The binder covered a mostly helical surface of a bacterial DUF86 domain-containing protein, where hydrophobic side chains lay among charged ones. It was a 116-residue nanobody (VHH) that met this surface through its CDR loops and framework. Numbering is sequential along each chain, with no antibody scheme applied.

Target sequence: MSPSNVEITKHIFDEIEFILKQTSGIDFLTFSKDGVLQRAVIRSFEIIGEASKKLSVEFKSKYQAIPWKEMAGFRDVLIHDYFGVDIEIVWDIAENQIPKIEPQIKQLIDAEEGRSGQQERINY

Starting nanobody: QVQLQESGGGLVQPGGSLRLSCAASGDVSGILMMGWYRQSPGKQRELVATIIGDVITGHVYSVKGRFTISRENAKNAWYLQMNSLKPEDTGVYYCHALFDDGTDSWGQGTQVTVSS

Computed backbone of the complex, before any changes:
Amino acid sequence: MSPSNVEITKHIFDEIEFILKQTSGIDFLTFSKDGVLQRAVIRSFEIIGEASKKLSVEFKSKYQAIPWKEMAGFRDVLIHDYFGVDIEIVWDIAENQIPKIEPQIKQLIDAEEGRSGQQERINY
Amino acid sequence: QVQLQESGGGLVQPGGSLRLSCAASGDVSGILMMGWYRQSPGKQRELVATIIGDVITGHVYSVKGRFTISRENAKNAWYLQMNSLKPEDTGVYYCHALFDDGTDSWGQGTQVTVSS
Repeated sequence: MSPSNVEITKHIFDEIEFILKQTSGIDFLTFSKDGVLQRAVIRSFEIIGEASKKLSVEFKSKYQAIPWKEMAGFRDVLIHDYFGVDIEIVWDIAENQIPKIEPQIKQLIDAEEGRSGQQERINY
Repeated sequence: QVQLQESGGGLVQPGGSLRLSCAASGDVSGILMMGWYRQSPGKQRELVATIIGDVITGHVYSVKGRFTISRENAKNAWYLQMNSLKPEDTGVYYCHALFDDGTDSWGQGTQVTVSS
């Protein structure tokens, strides 16, 4: 049974929240010395990108402000291990890009679940 | 096949600015990521900045706040704005394209020299 677009997006949100929580209150120097944390954050980026690829084109077109293409593309960069990714870039994306994406994902989830709740209340 | 051509390198004093350009010719569809790399004398080529797709950028620590990667889709061009240049920034700068099929392309490089 394939998950819905909203359920996939909730998984993406969970990974975003993990990245934010784990990078909160530390600096790059701390991150650069913690190989376990580095691997965990990279794994979360891979999950985000893989999940983004499973979303329907119609759903993604509805929420065009979210950089779905780039989220999927970063996963592809991470698994190729060519030229483009080092731990400084992972940190910079976690610190400077993820906080901008998080509220957009949350707003999407709220809108989709609010629409479902409104449908349930029509009987009233 | 995509061909990449850098320009904008040169000699500049410390504290100065340069803007590097990377122009792509050929079929640019499928470019997943563009990066700027530099190679200092006696060192390995290292990533400096990257742009994924159109809007997600990353910069290495040594250039963060000084260098900015950007993209101009209408011209199939990518830029590296380099401000507050230091002697340590001296090197040959290459643009690099990674495609969604795992292949890549490199430019020929442009020399940046920061010296008083």

All structures and binding effects here were computed, and none was measured. Each variant carried one or more swaps in the nanobody and was compared with the working design, the best up to that point.

## Lysine at 52

In simulations, p.Ile52Lys was predicted to bind far less favorably than the working design. Ile52, in CDR2, had rested against target Glu70, Gly73 and Phe74, whereas the variant could not be placed reliably. Despite the nearby glutamate, a charge probably suited this partly hydrophobic spot poorly.

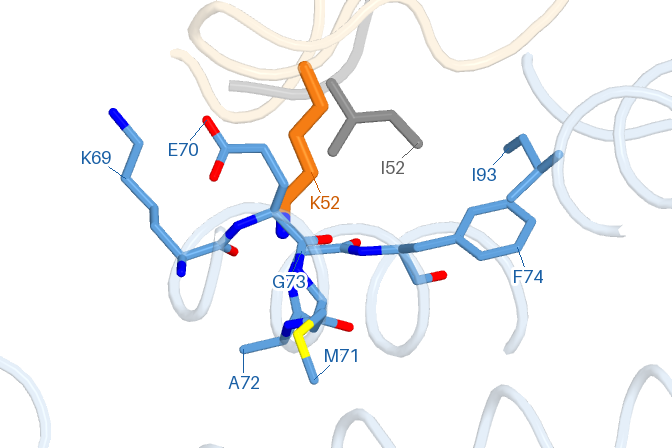
p.Ile52Lys laid onto the earlier pose near target Glu70, Gly73 and Phe74, with the old side chain gray, the new one orange and target residues blue. Throughout, dashed lines are the polar contacts of just the one model drawn; the description keeps to bonds found in a majority of the models.

## Asparagine at 53

Against the working design, p.Gly53Asn likely lost heavily on binding. Gly53 of CDR2 had only grazed target Lys69 and Glu70, and asparagine left the binding position uncertain. The loop may have needed glycine's small size or backbone freedom.

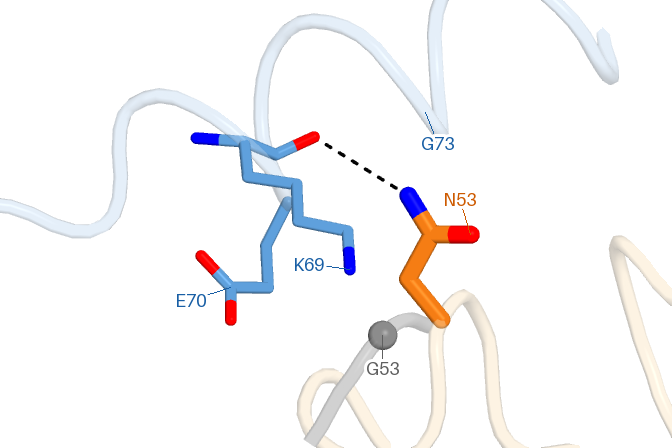
p.Gly53Asn beside target Lys69, Glu70 and Gly73.

## Aspartate at 56, tyrosine at 58

With p.Ile56Asp and p.Gly58Tyr in CDR2, the nanobody became a much weaker predicted binder. Ile56 had lain against target Pro67, Glu70, Ile93 and Gln97, while Gly58 skimmed target Ile89 and Asp92. No dependable complex emerged, and either the new charge or the added bulk could have been responsible.

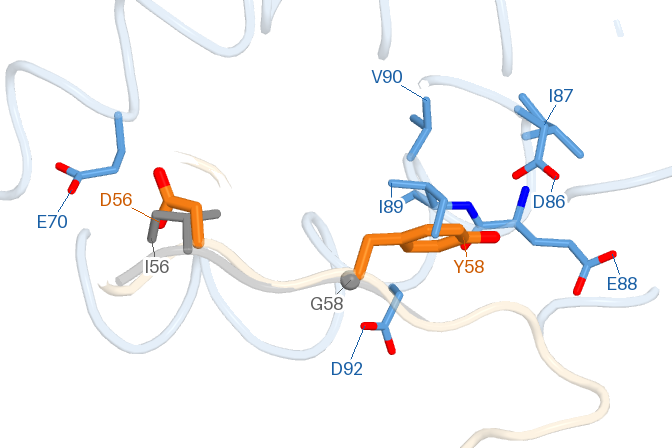
p.Ile56Asp and p.Gly58Tyr laid onto the earlier pose near target Glu70, Ile89 and Asp92.

## Aspartate at 52

After p.Ile52Asp, the complex was expected to form far less readily. Its arrangement was unresolved. Aspartate offered little hydrophobic surface to target Gly73 and Phe74, and may also have been repelled by target Glu70.

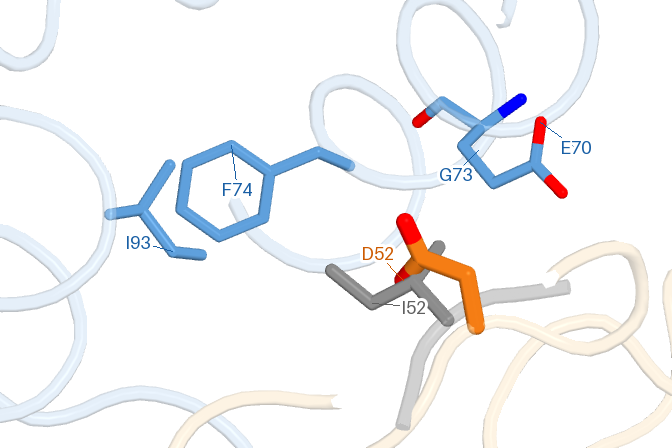
p.Ile52Asp laid onto the earlier pose near target Glu70, Gly73 and Phe74.

## Alanine at 52

Predicted binding by p.Ile52Ala trailed the working design badly, again without a trustworthy placement. Alanine brought no charge, so simply losing isoleucine's bulk against target Gly73 and Phe74 seemed enough to do harm.

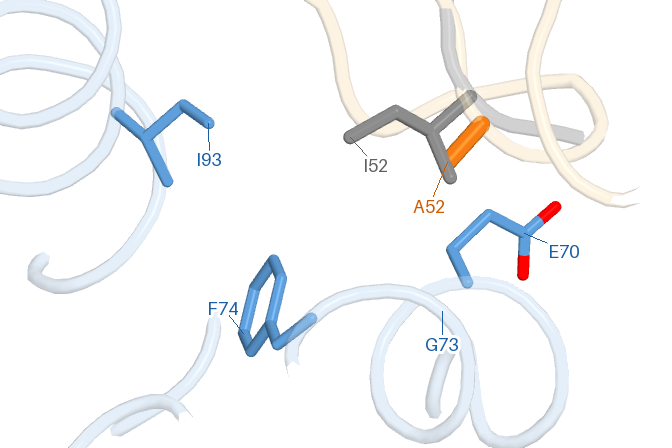
p.Ile52Ala facing target Glu70, Gly73 and Phe74.

## Asparagines at 54 and 102

The variant with p.Asp54Asn and p.Gly102Asn was predicted to bind less favorably than the working design. In CDR2, Asn54 kept a backbone hydrogen bond to target Glu70 and escaped its like charge, but gave up the salt bridge to target Lys69. In CDR3, Asn102 turned glancing contact with target His80 and Tyr82 into packing and hydrogen bonds. Binder Ile56 also lost target Gln97. Neither swap could be blamed alone.

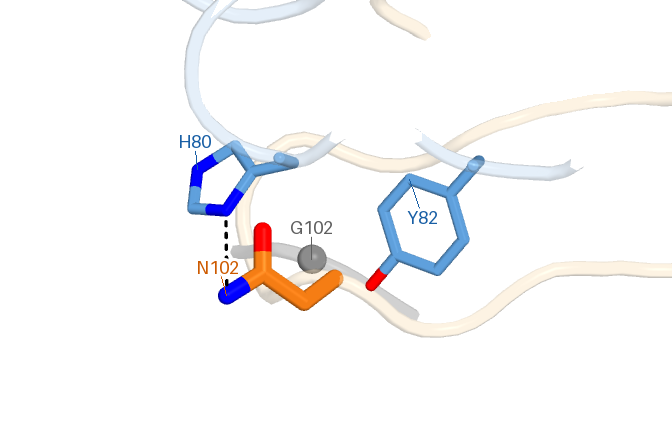
p.Gly102Asn beside target His80 and Tyr82.

## Phenylalanine at 56

p.Ile56Phe likely won on binding and entered the working design. The ring kept isoleucine's partners and also reached target Met71, Phe74 and Ile101, although binder Ile52 lost touch with target Glu70. The larger side chain apparently filled this hydrophobic recess more completely.

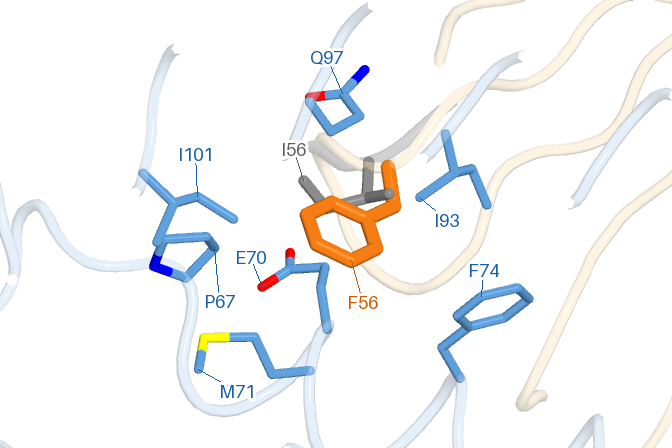
p.Ile56Phe among target Pro67, Met71, Phe74, Ile93 and Ile101.

## Lysine at 32

Once p.Leu32Lys was introduced in CDR1, the nanobody became a tighter predicted binder, and the swap was kept. Leucine had leaned on target Gly73, Asp76 and Val77. Lysine let go of Val77 but formed a salt bridge with Asp76, a plausible source of the gain. Elsewhere, binder Tyr37 hydrogen-bonded to the backbone of target Phe83, binder Leu47 met target Val85, and binder Ile52 regained target Glu70.

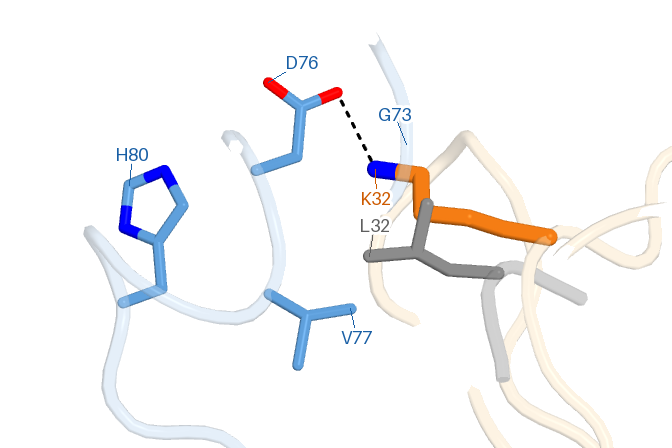
p.Leu32Lys near target Gly73, Asp76 and Val77.

## Aspartate at 53

With p.Gly53Asp, the complex was predicted to form much less readily. Glycine's light touch on target Lys69 and Glu70 gave way to an undefined binding position. Neutral asparagine had fared similarly, which pointed to size or backbone shape more than charge.

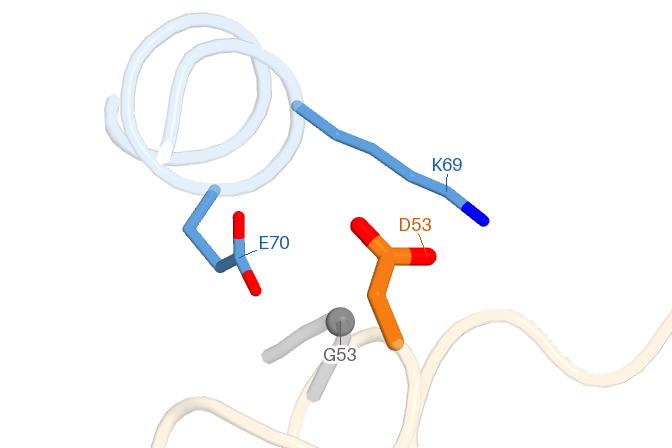
p.Gly53Asp beside target Lys69 and Glu70.

## Leucine at 50, alanine at 58

Computed binding with p.Thr50Leu and p.Gly58Ala, both in CDR2, resembled that of the working design, which stayed unchanged. Leucine contacted target Ile89 as threonine had. Alanine settled against target Ile89, Asp92 and Ile93, which glycine had only brushed, but the pair brought no clear net benefit.

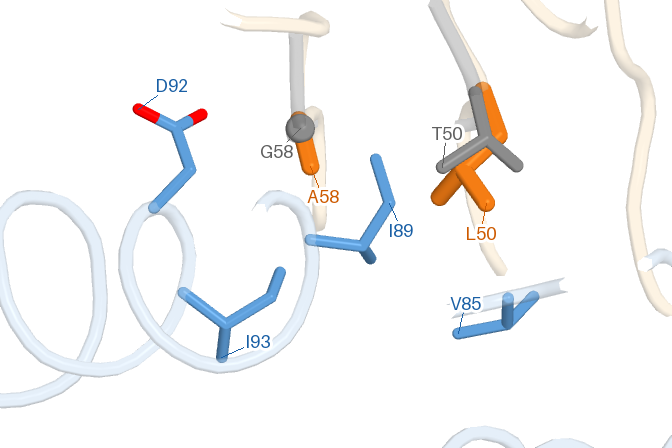
p.Thr50Leu and p.Gly58Ala near target Ile89, Asp92 and Ile93.

## Valine at 52

In simulations, p.Ile52Val was predicted to bind far less favorably. Valine still touched target Gly73 and Phe74 but no longer Glu70, and binder Tyr37 lost its hydrogen bond to target Phe83. Being hydrophobic was apparently insufficient without enough reach.

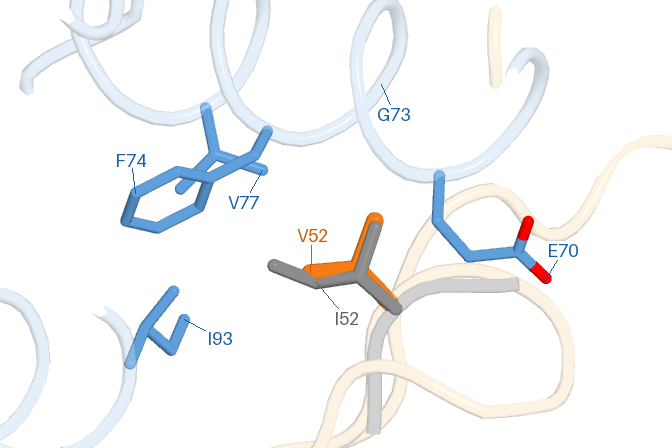
p.Ile52Val facing target Glu70, Gly73 and Phe74.

## Alanine at 56

p.Phe56Ala likely lost by a wide margin. Alanine retained target Glu70 and Gln97 but left target Pro67, Met71, Ile93 and Ile101, presumably emptying the recess. Binder Lys32, Tyr37 and Leu47 also shed contacts, and binder Arg71 came near the like charge of target Lys69.

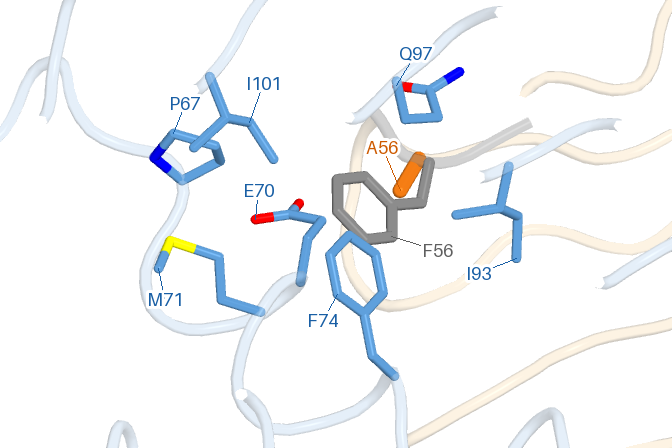
p.Phe56Ala among target Pro67, Met71, Ile93 and Ile101.

## Leucine at 50, asparagine at 55

Together, p.Thr50Leu and p.Val55Asn made a tighter predicted binder, and both were carried forward. Leu50 kept threonine's contact with target Ile89. In the same CDR, Val55 had lain against target Glu70 with a backbone hydrogen bond, whereas Asn55 merely grazed target Gln97. Binder Asp54 lost its salt bridge to target Lys69, along with both its hydrogen bond to target Glu70 and their unfavorable charge pairing. The contacts did not explain the gain, and neither swap was tested alone.

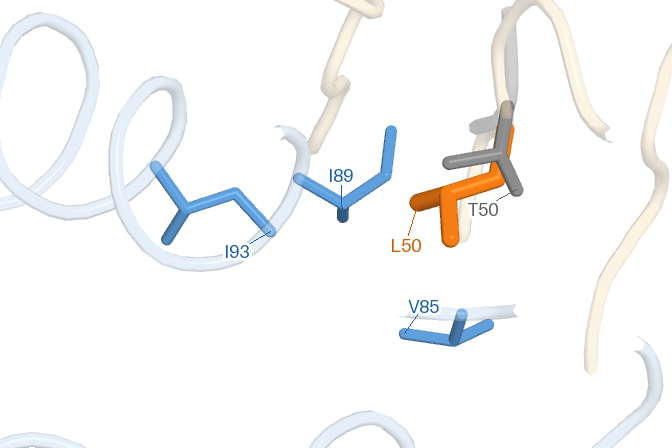
p.Thr50Leu near target Val85, Ile89 and Ile93.

## Tryptophan at 33

After p.Met33Trp in CDR1, the complex was expected to form less readily. Tryptophan touched target Val77 as methionine had. Binder Leu98 gained target His80, but binder Tyr37 and Asp104 came away from target Phe83, suggesting that the bulky ring disturbed the neighboring fit.

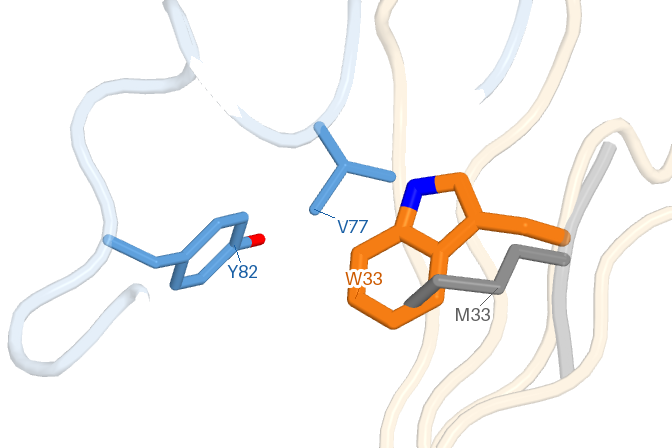
p.Met33Trp near target Val77 and Tyr82.

## Serine at 58

Modelled binding by p.Gly58Ser fell far behind the working design. Serine pressed on target Ile89, Asp92 and Ile93, which glycine had skimmed, and hydrogen-bonded to Asp92. However, binder Val60 lost target Glu88 and Ile89, and binder Phe56 traded target Phe74 for Ile101. Alanine had been tolerated alongside p.Thr50Leu, so accommodating the hydroxyl may have displaced the loop.

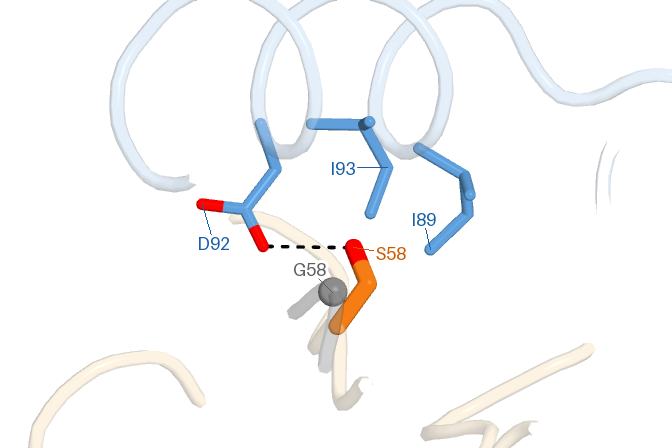
p.Gly58Ser beside target Ile89, Asp92 and Ile93.

## Leucine at 52

The p.Ile52Leu variant was computed to bind more favorably and became the working design. Leucine met the same target residues, Glu70, Gly73 and Phe74. In CDR3, binder Asp100 gained a salt bridge to target Lys69, while binder Asp104 moved from target Phe83 to contact and hydrogen-bond with Tyr82. Different branching at equal size may have seated the whole nanobody better.

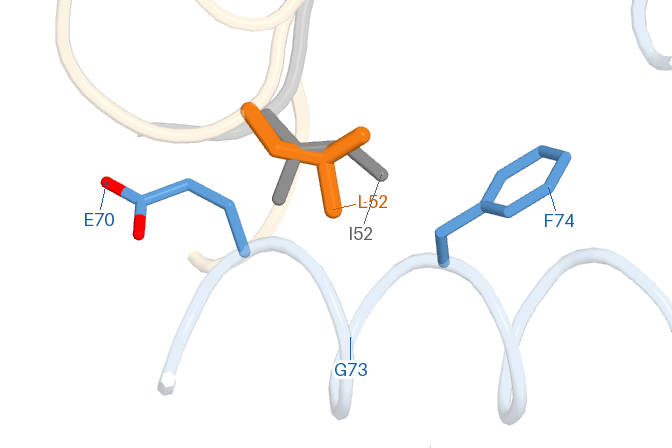
p.Ile52Leu facing target Glu70, Gly73 and Phe74.

## Serine at 52

Against the working design, p.Leu52Ser likely lost heavily on binding. No reliable arrangement was found. Small, polar serine probably could not replace leucine's cover over target Glu70, Gly73 and Phe74.

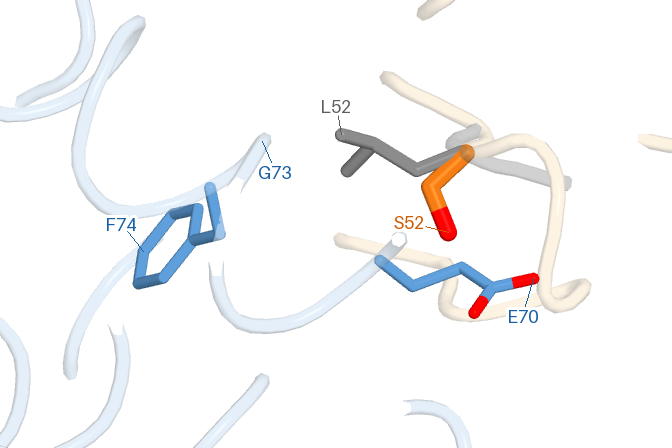
p.Leu52Ser laid onto the earlier pose near target Glu70, Gly73 and Phe74.

## Glycine at 50

With p.Leu50Gly, the nanobody became a weaker predicted binder. Leucine's contact with target Ile89 vanished, and glycine made no lasting contact of its own. Binder Lys32 and Thr57 gained interactions, but binder Leu47 lost target Gly84, the Asp100 salt bridge broke, and Asp104 lost its hydrogen bond. A side chain here seemed to support the wider interface.

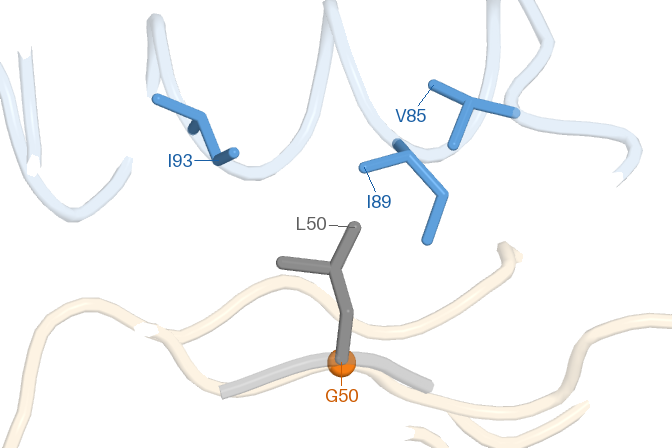
p.Leu50Gly near target Val85, Ile89 and Ile93.

## What the predictions favored

The best design carried p.Leu32Lys, p.Thr50Leu, p.Ile52Leu, p.Val55Asn and p.Ile56Phe. It was predicted to bind far better than the start, with a confidently modelled interface.

Final nanobody: QVQLQESGGGLVQPGGSLRLSCAASGDVSGIKMMGWYRQSPGKQRELVALILGDNFTGHVYSVKGRFTISRENAKNAWYLQMNSLKPEDTGVYYCHALFDDGTDSWGQGTQVTVSS

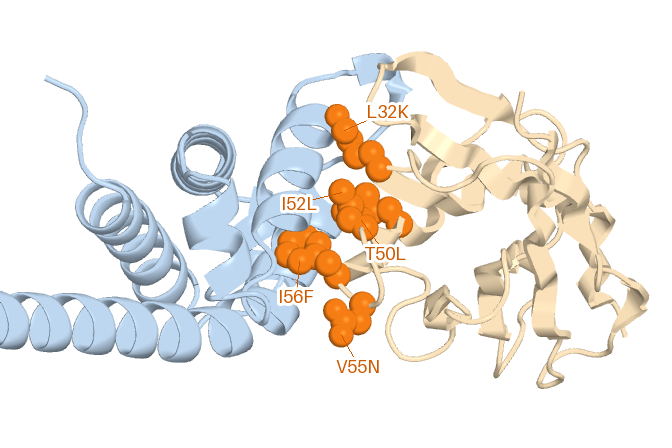
The whole final complex, with the target pale blue, the binder pale orange and side chains differing from the start as orange spheres.

The predictions favored well-fitted hydrophobic side chains in CDR2: leucine at 52 over target Gly73 and Phe74, a large phenylalanine at 56 by target Pro67 and Ile93, and a side chain such as leucine at 50 against target Ile89. Lysine at 32 complemented target Asp76. Around these, binder Lys64 paired with target Asp92 and Glu95, binder Asp100 paired with target Lys69, and framework and CDR3 residues held target Tyr82 and Phe83.

They disfavored shorter or charged residues at 52, alanine at 56, glycine at 50 and tryptophan at 33. Glycine remained the safest choice at 53 and 58, where even a new hydrogen bond from Ser58 came with much weaker predicted binding.